# Substitution trials on a minibinder against a DUF3211 domain-containing protein

The target was a DUF3211 domain-containing protein from Sulfolobaceae.

Target sequence: MKLTSEIKNEHGTSVLTILSDPFFLFPAMLKATNVEKIDNKYKVEIPIKGVFYLPFNLITYVTRYISINSVNYVVNIADFAEHRWGNIKIDVEDKKVKLDLNIPLPLDSINSKILGKRIKEFEKNFNELIRVERIKRKI

Starting binder sequence: SSKELVKKKRKIAKQLYYALKYPLKNKGKKPLTKKQKKAIKDKIKEYKSYKKILPPSLYSDKDKRRFKLVDDLIDEYEKLINN

Backbone model:
């Protein structure tokens, strides 16, 4: 799956702190059902479609790299006795957030549509989601 | 050809991996339907049929790991449905 997007940002550049938290980002954007820190990595489980109409939890291992105005999540996908690599880059500006995903999904056609819908919903609700999260964190 | 048969086995193994890996760990969740059980059973039968006609010397190291992974999932699944 390859996707680029721009999101209107009403919260300024401080939103990077929240977007750099995998415990917020992956549940909010991709509907991850589990995020677990293991040493310096994050195990992230994302529900997708399998075969025979069965649900499948995609297991990923995520390494976070933070720079001045961006975060890059390097995503390792454990897929059928091999590891595949992708990334999620988020660039933060005062008035917008740029999102760039490159994730090699199993059953890519179906699951790109599923994750694409989740990302569109995240974009639509972005400013509200950040506002609620700032309240929770008292920031 | 033997290469085509290994490729067909790999495809079925991949389907079984995506069918079996996570439902087996799903205590108290929705049970498999009759259609799902039949589809899995038919794919397991087809998968196992390749063992009789393909010598392991034809498998790459990656394919050996793939088939071991799926063999273990099938064994766990068969224990589950027989209890």

Every structure and outcome described here was computed, not measured.

## Trial 1. p.Ala39Trp

Binder Ala39, in helix 2, had no assignable contacts because the starting design could not be placed reliably on the target. Tryptophan gave a predicted gain, and this variant became the parent sequence. Trp39 lay against target Val51 and Phe52, suggesting that its broad ring supplied a hydrophobic anchor.

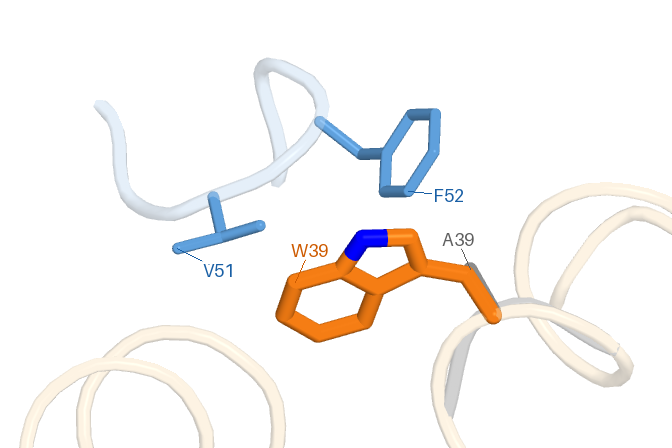
p.Ala39Trp beside target Val51 and Phe52, with the old binder overlaid on the new pose (old side chain gray, new orange, target residues blue). In every panel, a dashed line is a polar contact in that particular model; some don't hold up in repeat predictions, and the text doesn't count them.

## Trial 2. p.Tyr17Glu

In binder helix 1, Tyr17 contacted target Phe56, Asp79 and Phe80. The calculation strongly disfavored glutamate, and the parent sequence was kept. No reliable complex emerged, plausibly because the substitution removed aromatic packing and brought a negative charge near target Asp79.

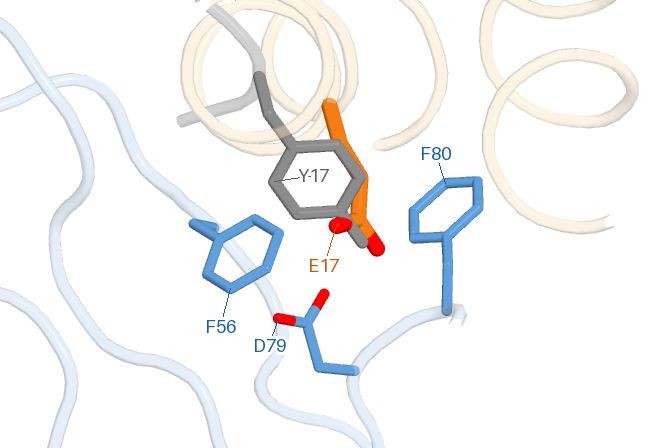
p.Tyr17Glu with target Phe56, Asp79 and Phe80.

## Trial 3. p.Tyr17Val and p.Arg66Val

Valine replaced both binder Tyr17 and Arg66. The latter, in helix 3, contacted target Phe80, hydrogen-bonded to its backbone and formed a salt bridge with target Glu82. A large predicted loss followed, and the pair was discarded. The binder's placement became uncertain. Valine offers neither a ring nor a charge, although the two effects were not separated.

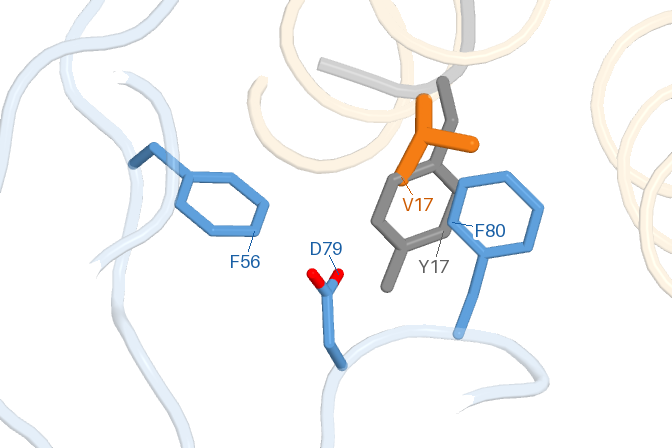
p.Tyr17Val with target Phe56, Asp79 and Phe80.

## Trial 4. p.Trp39Met

Binder Trp39 covered target Val51 and Phe52. Methionine left the prediction essentially unchanged and was not adopted. Met39 reached only target Phe52, but binder Tyr18 and Ala19 gained packing against target Val51 and Phe52, respectively, which may have compensated.

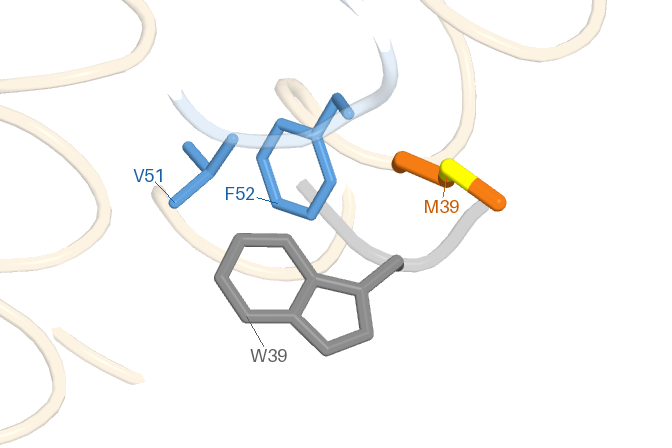
p.Trp39Met beside target Val51 and Phe52.

## Trial 5. p.Lys14Glu and p.Trp39Ala

Binder Lys14, in helix 1, rested on target Phe80, and Trp39 on target Val51 and Phe52. The calculation was indifferent to the pair, so the parent sequence stood. Ala39 retained only target Phe52, while Glu14 kept target Phe80 and added a salt bridge to target Arg84. That charge pairing possibly offset the missing tryptophan.

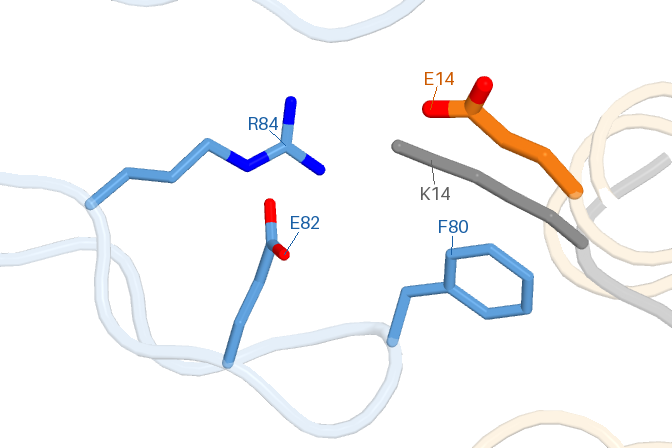
p.Lys14Glu with target Phe80, Glu82 and Arg84.

## Trial 6. p.Lys62Tyr

In binder helix 3, Lys62 only grazed target Ala81. Tyrosine brought no appreciable predicted change and was not retained. Its contact was equally marginal, suggesting that the ring added little useful packing.

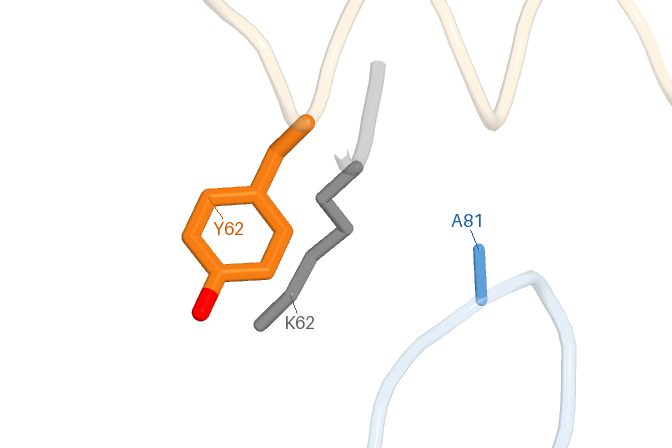
p.Lys62Tyr near target Ala81.

## Trial 7. p.Gln15Tyr and p.Lys62Leu

Binder Gln15, in helix 1, and Lys62 made only glancing contact with target Val51 and Ala81, respectively. Together the substitutions produced a large predicted gain and entered the parent sequence. Tyr15 settled against target Val51, while binder Leu62 and Leu69 both engaged target Ala81. Better burial of these nonpolar residues probably helped, but neither substitution could be credited alone.

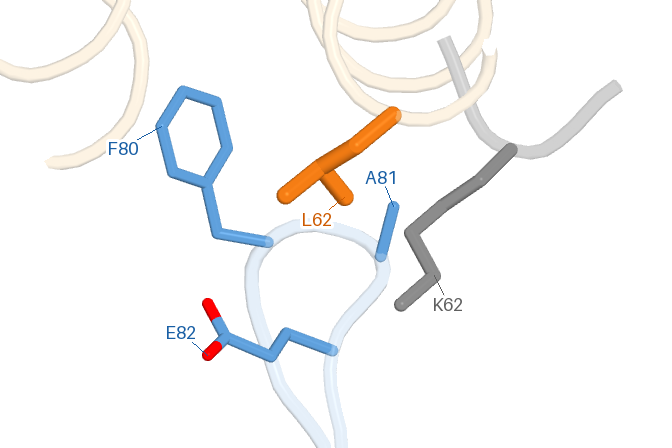
p.Lys62Leu with target Phe80, Ala81 and Glu82.

## Trial 8. p.Tyr15Gln and p.Trp39Ala

Binder Tyr15 and Trp39 both contacted target Val51, and Trp39 also met target Phe52. Restoring their starting residues was strongly disfavored by the calculation, and the parent sequence remained. Gln15 scarcely reached target Val51, and Ala39 touched only target Phe52. Removing both rings likely left the valine less well covered, despite new packing by binder Tyr18.

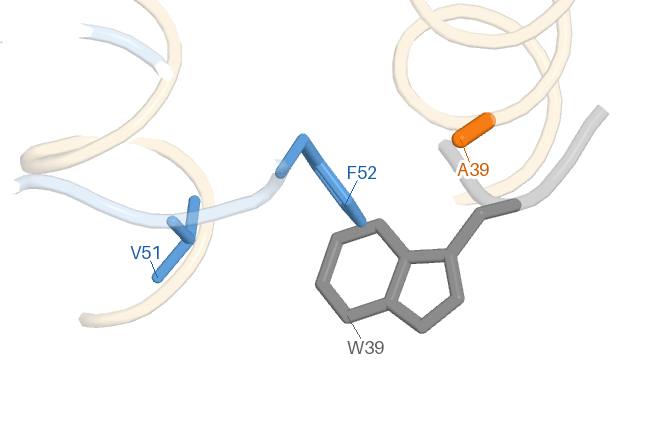
p.Trp39Ala beside target Val51 and Phe52.

## Trial 9. p.Leu62Glu

Binder Leu62 sat against target Ala81. Glutamate caused a large predicted loss and was dropped. Glu62 merely brushed that alanine, and binder Tyr17 and Arg66 lost their hydrogen bonds to the backbone of target Phe80. As lysine and tyrosine had also made little contact, the site appeared to suit an aliphatic side chain.

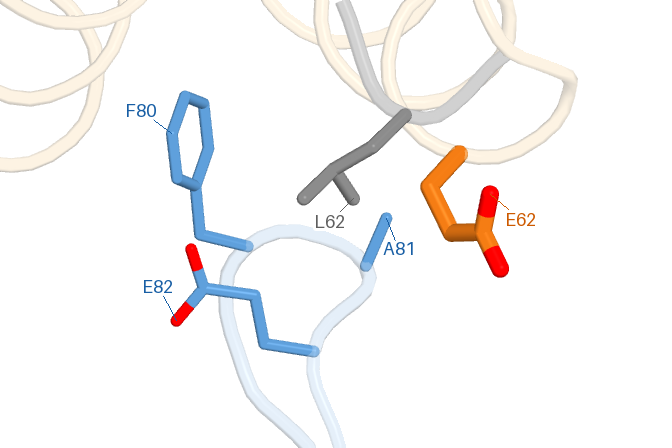
p.Leu62Glu with target Phe80, Ala81 and Glu82.

## Trial 10. p.Lys21Val and p.Leu69Met

Binder Lys21, in helix 1, touched target Phe56, and Leu69, in helix 3, touched target Phe80 and Ala81. The calculation favored the pair, which was carried forward. Both positions kept their partners. Binder Tyr15, Ala19 and Tyr22 gained target Leu107, Val51 and Leu54, respectively, while Tyr22 left target Phe56 and Asn57, and Tyr17 lost its hydrogen bond to target Phe80. Helix 1 may have settled into better hydrophobic packing through either substitution or both.

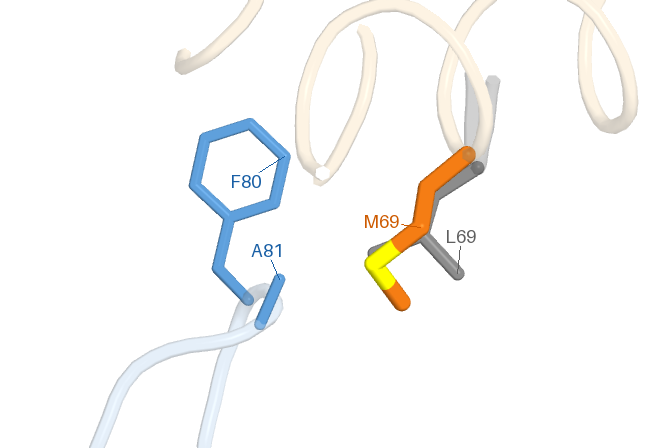
p.Leu69Met beside target Phe80 and Ala81.

## Trial 11. p.Ala19Val

Binder Ala19, in helix 1, contacted target Val51. A predicted gain accompanied the change to valine, which joined the parent sequence. Val19 reached target Phe52 as well as Val51, its extra methyl groups presumably filling space beside this hydrophobic pair.

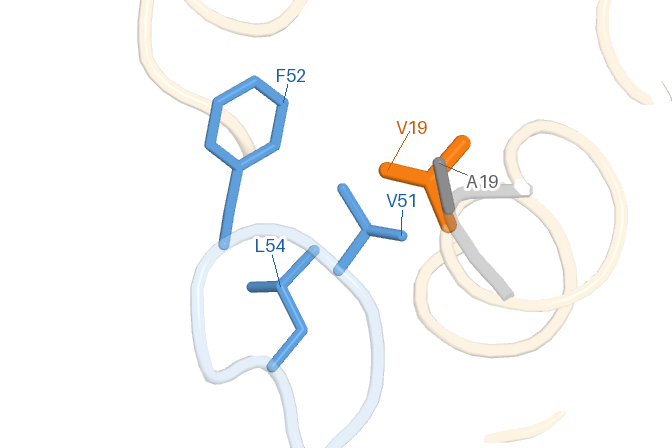
p.Ala19Val with target Val51, Phe52 and Leu54.

## Trial 12. p.Tyr17Pro

Binder Tyr17 now lay against target Phe56 and Phe80 and hydrogen-bonded to target Asp79. Proline gave a large predicted loss and was rejected. Pro17 retained only target Phe80, and binder Lys14 and Tyr15 lost contact with target Phe80 and Val51, respectively. Besides removing the phenol ring, proline may have distorted helix 1, since it lacks a backbone amide hydrogen.

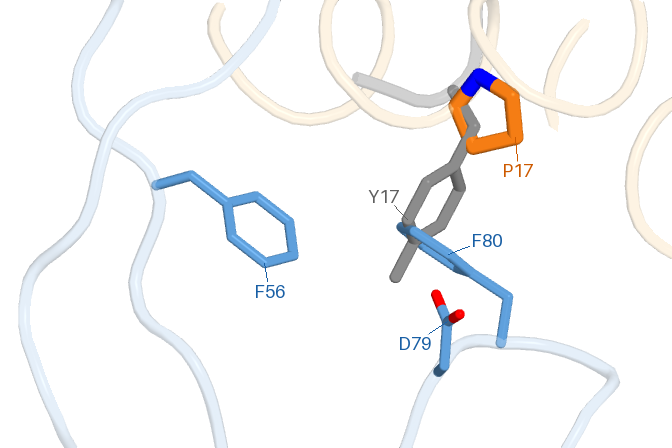
p.Tyr17Pro with target Phe56, Asp79 and Phe80.

## Trial 13. p.Tyr59Ile

Tyr59, in a binder loop, had no consistent target partner. Isoleucine was disfavored by the calculation and was not kept. It likewise made no persistent contact. Elsewhere, binder Val70 lost target Phe80, while binder Ala13 gained it. These shifts did not clearly explain the result.

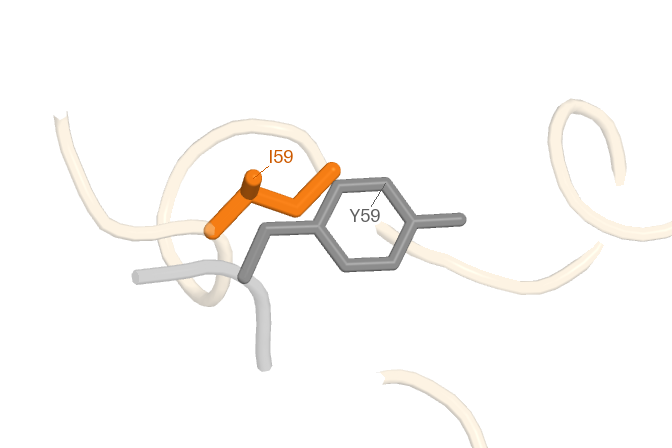
p.Tyr59Ile, with no target residue near enough to draw.

## Trial 14. p.Tyr18His and p.Val19Tyr

Binder Tyr18, in helix 1, contacted target Phe56, Asp79, Pro106 and Leu107. It also hydrogen-bonded to target Asp79 and, backbone to backbone, to target Val51. Neighboring Val19 met target Val51 and Phe52. The calculation strongly disfavored the pair, leaving the parent sequence in place. No dependable binding arrangement was found. Histidine may have been too small to replace the tyrosine, or Tyr19 too bulky for its site.

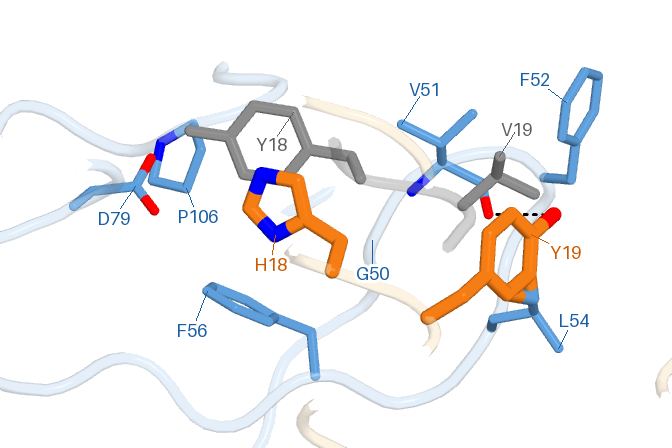
p.Tyr18His and p.Val19Tyr with target Val51, Phe52, Phe56, Asp79 and Pro106.

## Trial 15. p.Tyr17Leu and p.Tyr22Leu

Along binder helix 1, Tyr17 engaged target Phe56, Asp79 and Phe80, and Tyr22 lay on target Leu54 and Pro55. The leucines brought a large predicted loss and were discarded. The binder could no longer be positioned with confidence, suggesting that hydrophobicity alone was insufficient at one or both sites.

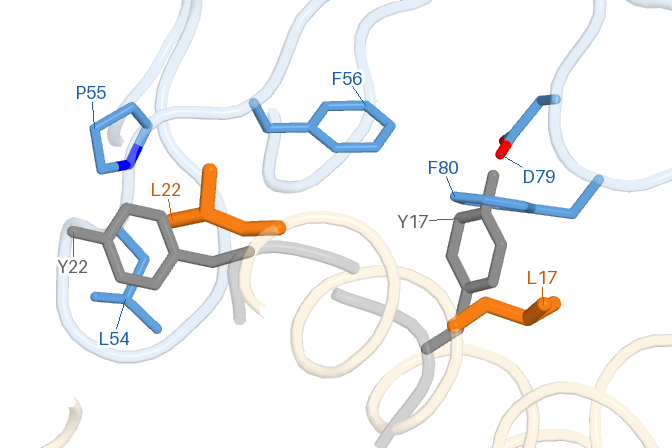
p.Tyr17Leu and p.Tyr22Leu with target Leu54, Pro55, Phe56, Asp79 and Phe80.

## Trial 16. p.Tyr17Phe and p.Trp39Tyr

Binder Tyr17 combined ring packing with a hydrogen bond to target Asp79, while Trp39 spanned target Val51 and Phe52. The pair was heavily disfavored by the calculation and was not adopted. Phe17 kept target Phe56 and Phe80 but, lacking a hydroxyl, lost the hydrogen bond. Tyr39 reached only target Phe52. The missing bond was a plausible cause, since Met39 had lost target Val51 without penalty, but neither substitution was tested alone.

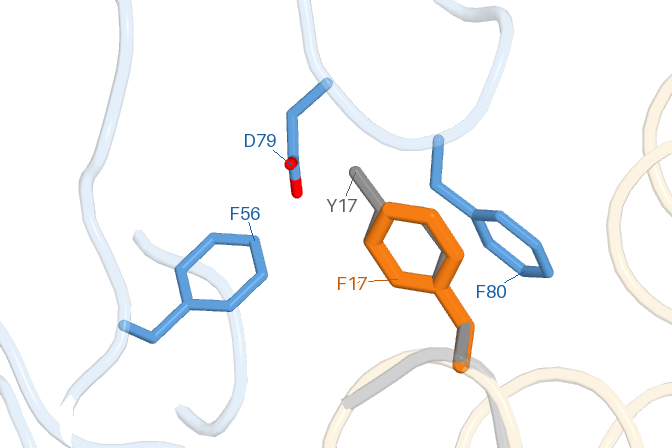
p.Tyr17Phe with target Phe56, Asp79 and Phe80.

## Trial 17. p.Asn26Trp and p.Gln36Leu

Asn26, in a binder loop, lacked a stable target contact, and Gln36, in helix 2, touched target Phe52. The outcome was a large predicted loss, and the parent sequence was retained. Trp26 found no lasting partner, while Leu36 kept target Phe52 and added Leu54. However, binder Tyr17 lost its hydrogen bond to target Asp79, and Tyr18 lost its backbone bond to target Val51 and its contact with target Leu107. Together these disturbances may have outweighed the added packing.

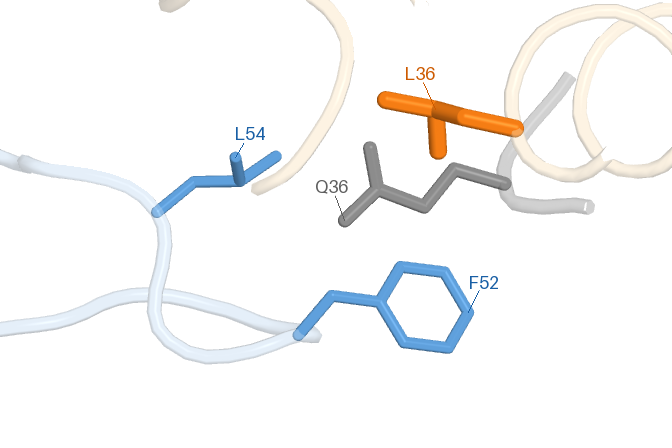
p.Gln36Leu beside target Phe52 and Leu54.

## Final design and target preferences

The best design combined p.Gln15Tyr, p.Ala19Val, p.Lys21Val, p.Ala39Trp, p.Lys62Leu and p.Leu69Met. It showed a large predicted gain over the start and a confidently modelled interface.

Final binder sequence: SSKELVKKKRKIAKYLYYVLVYPLKNKGKKPLTKKQKKWIKDKIKEYKSYKKILPPSLYSDLDKRRFKMVDDLIDEYEKLINN

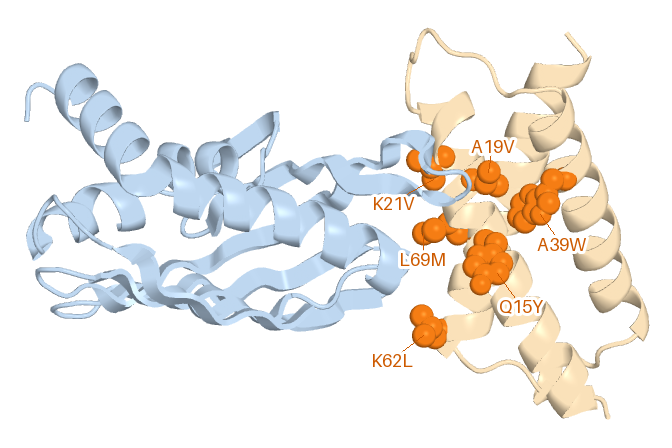
The final complex, with the target pale blue, the binder pale orange and substituted side chains as orange spheres.

The predictions favored hydrophobic coverage of two target regions. Target Val51 and Phe52 were covered by large binder side chains, Tyr15 and Trp39 (where methionine was tolerated), and by compact Val19. Binder Val21 and Tyr22 extended this packing along the target strand from Leu54 to Phe56. At the target loop bearing Phe80 and Ala81, the favored design placed nonpolar Leu62, Met69 and Val70, with binder Arg65 and Arg66 hydrogen-bonding to the backbone and Arg66 pairing with target Glu82.

Binder Tyr17 and Tyr18 linked these regions, each contacting target Phe56 and hydrogen-bonding to target Asp79. Every variant replacing either tyrosine was strongly disfavored, although only glutamate and proline at position 17 were tested alone. The predictions therefore favored keeping both tyrosines and avoiding glutamate at binder position 62, isoleucine at 59, joint removal of the rings at 15 and 39, and added bulk that disturbed the central hydrogen bonds.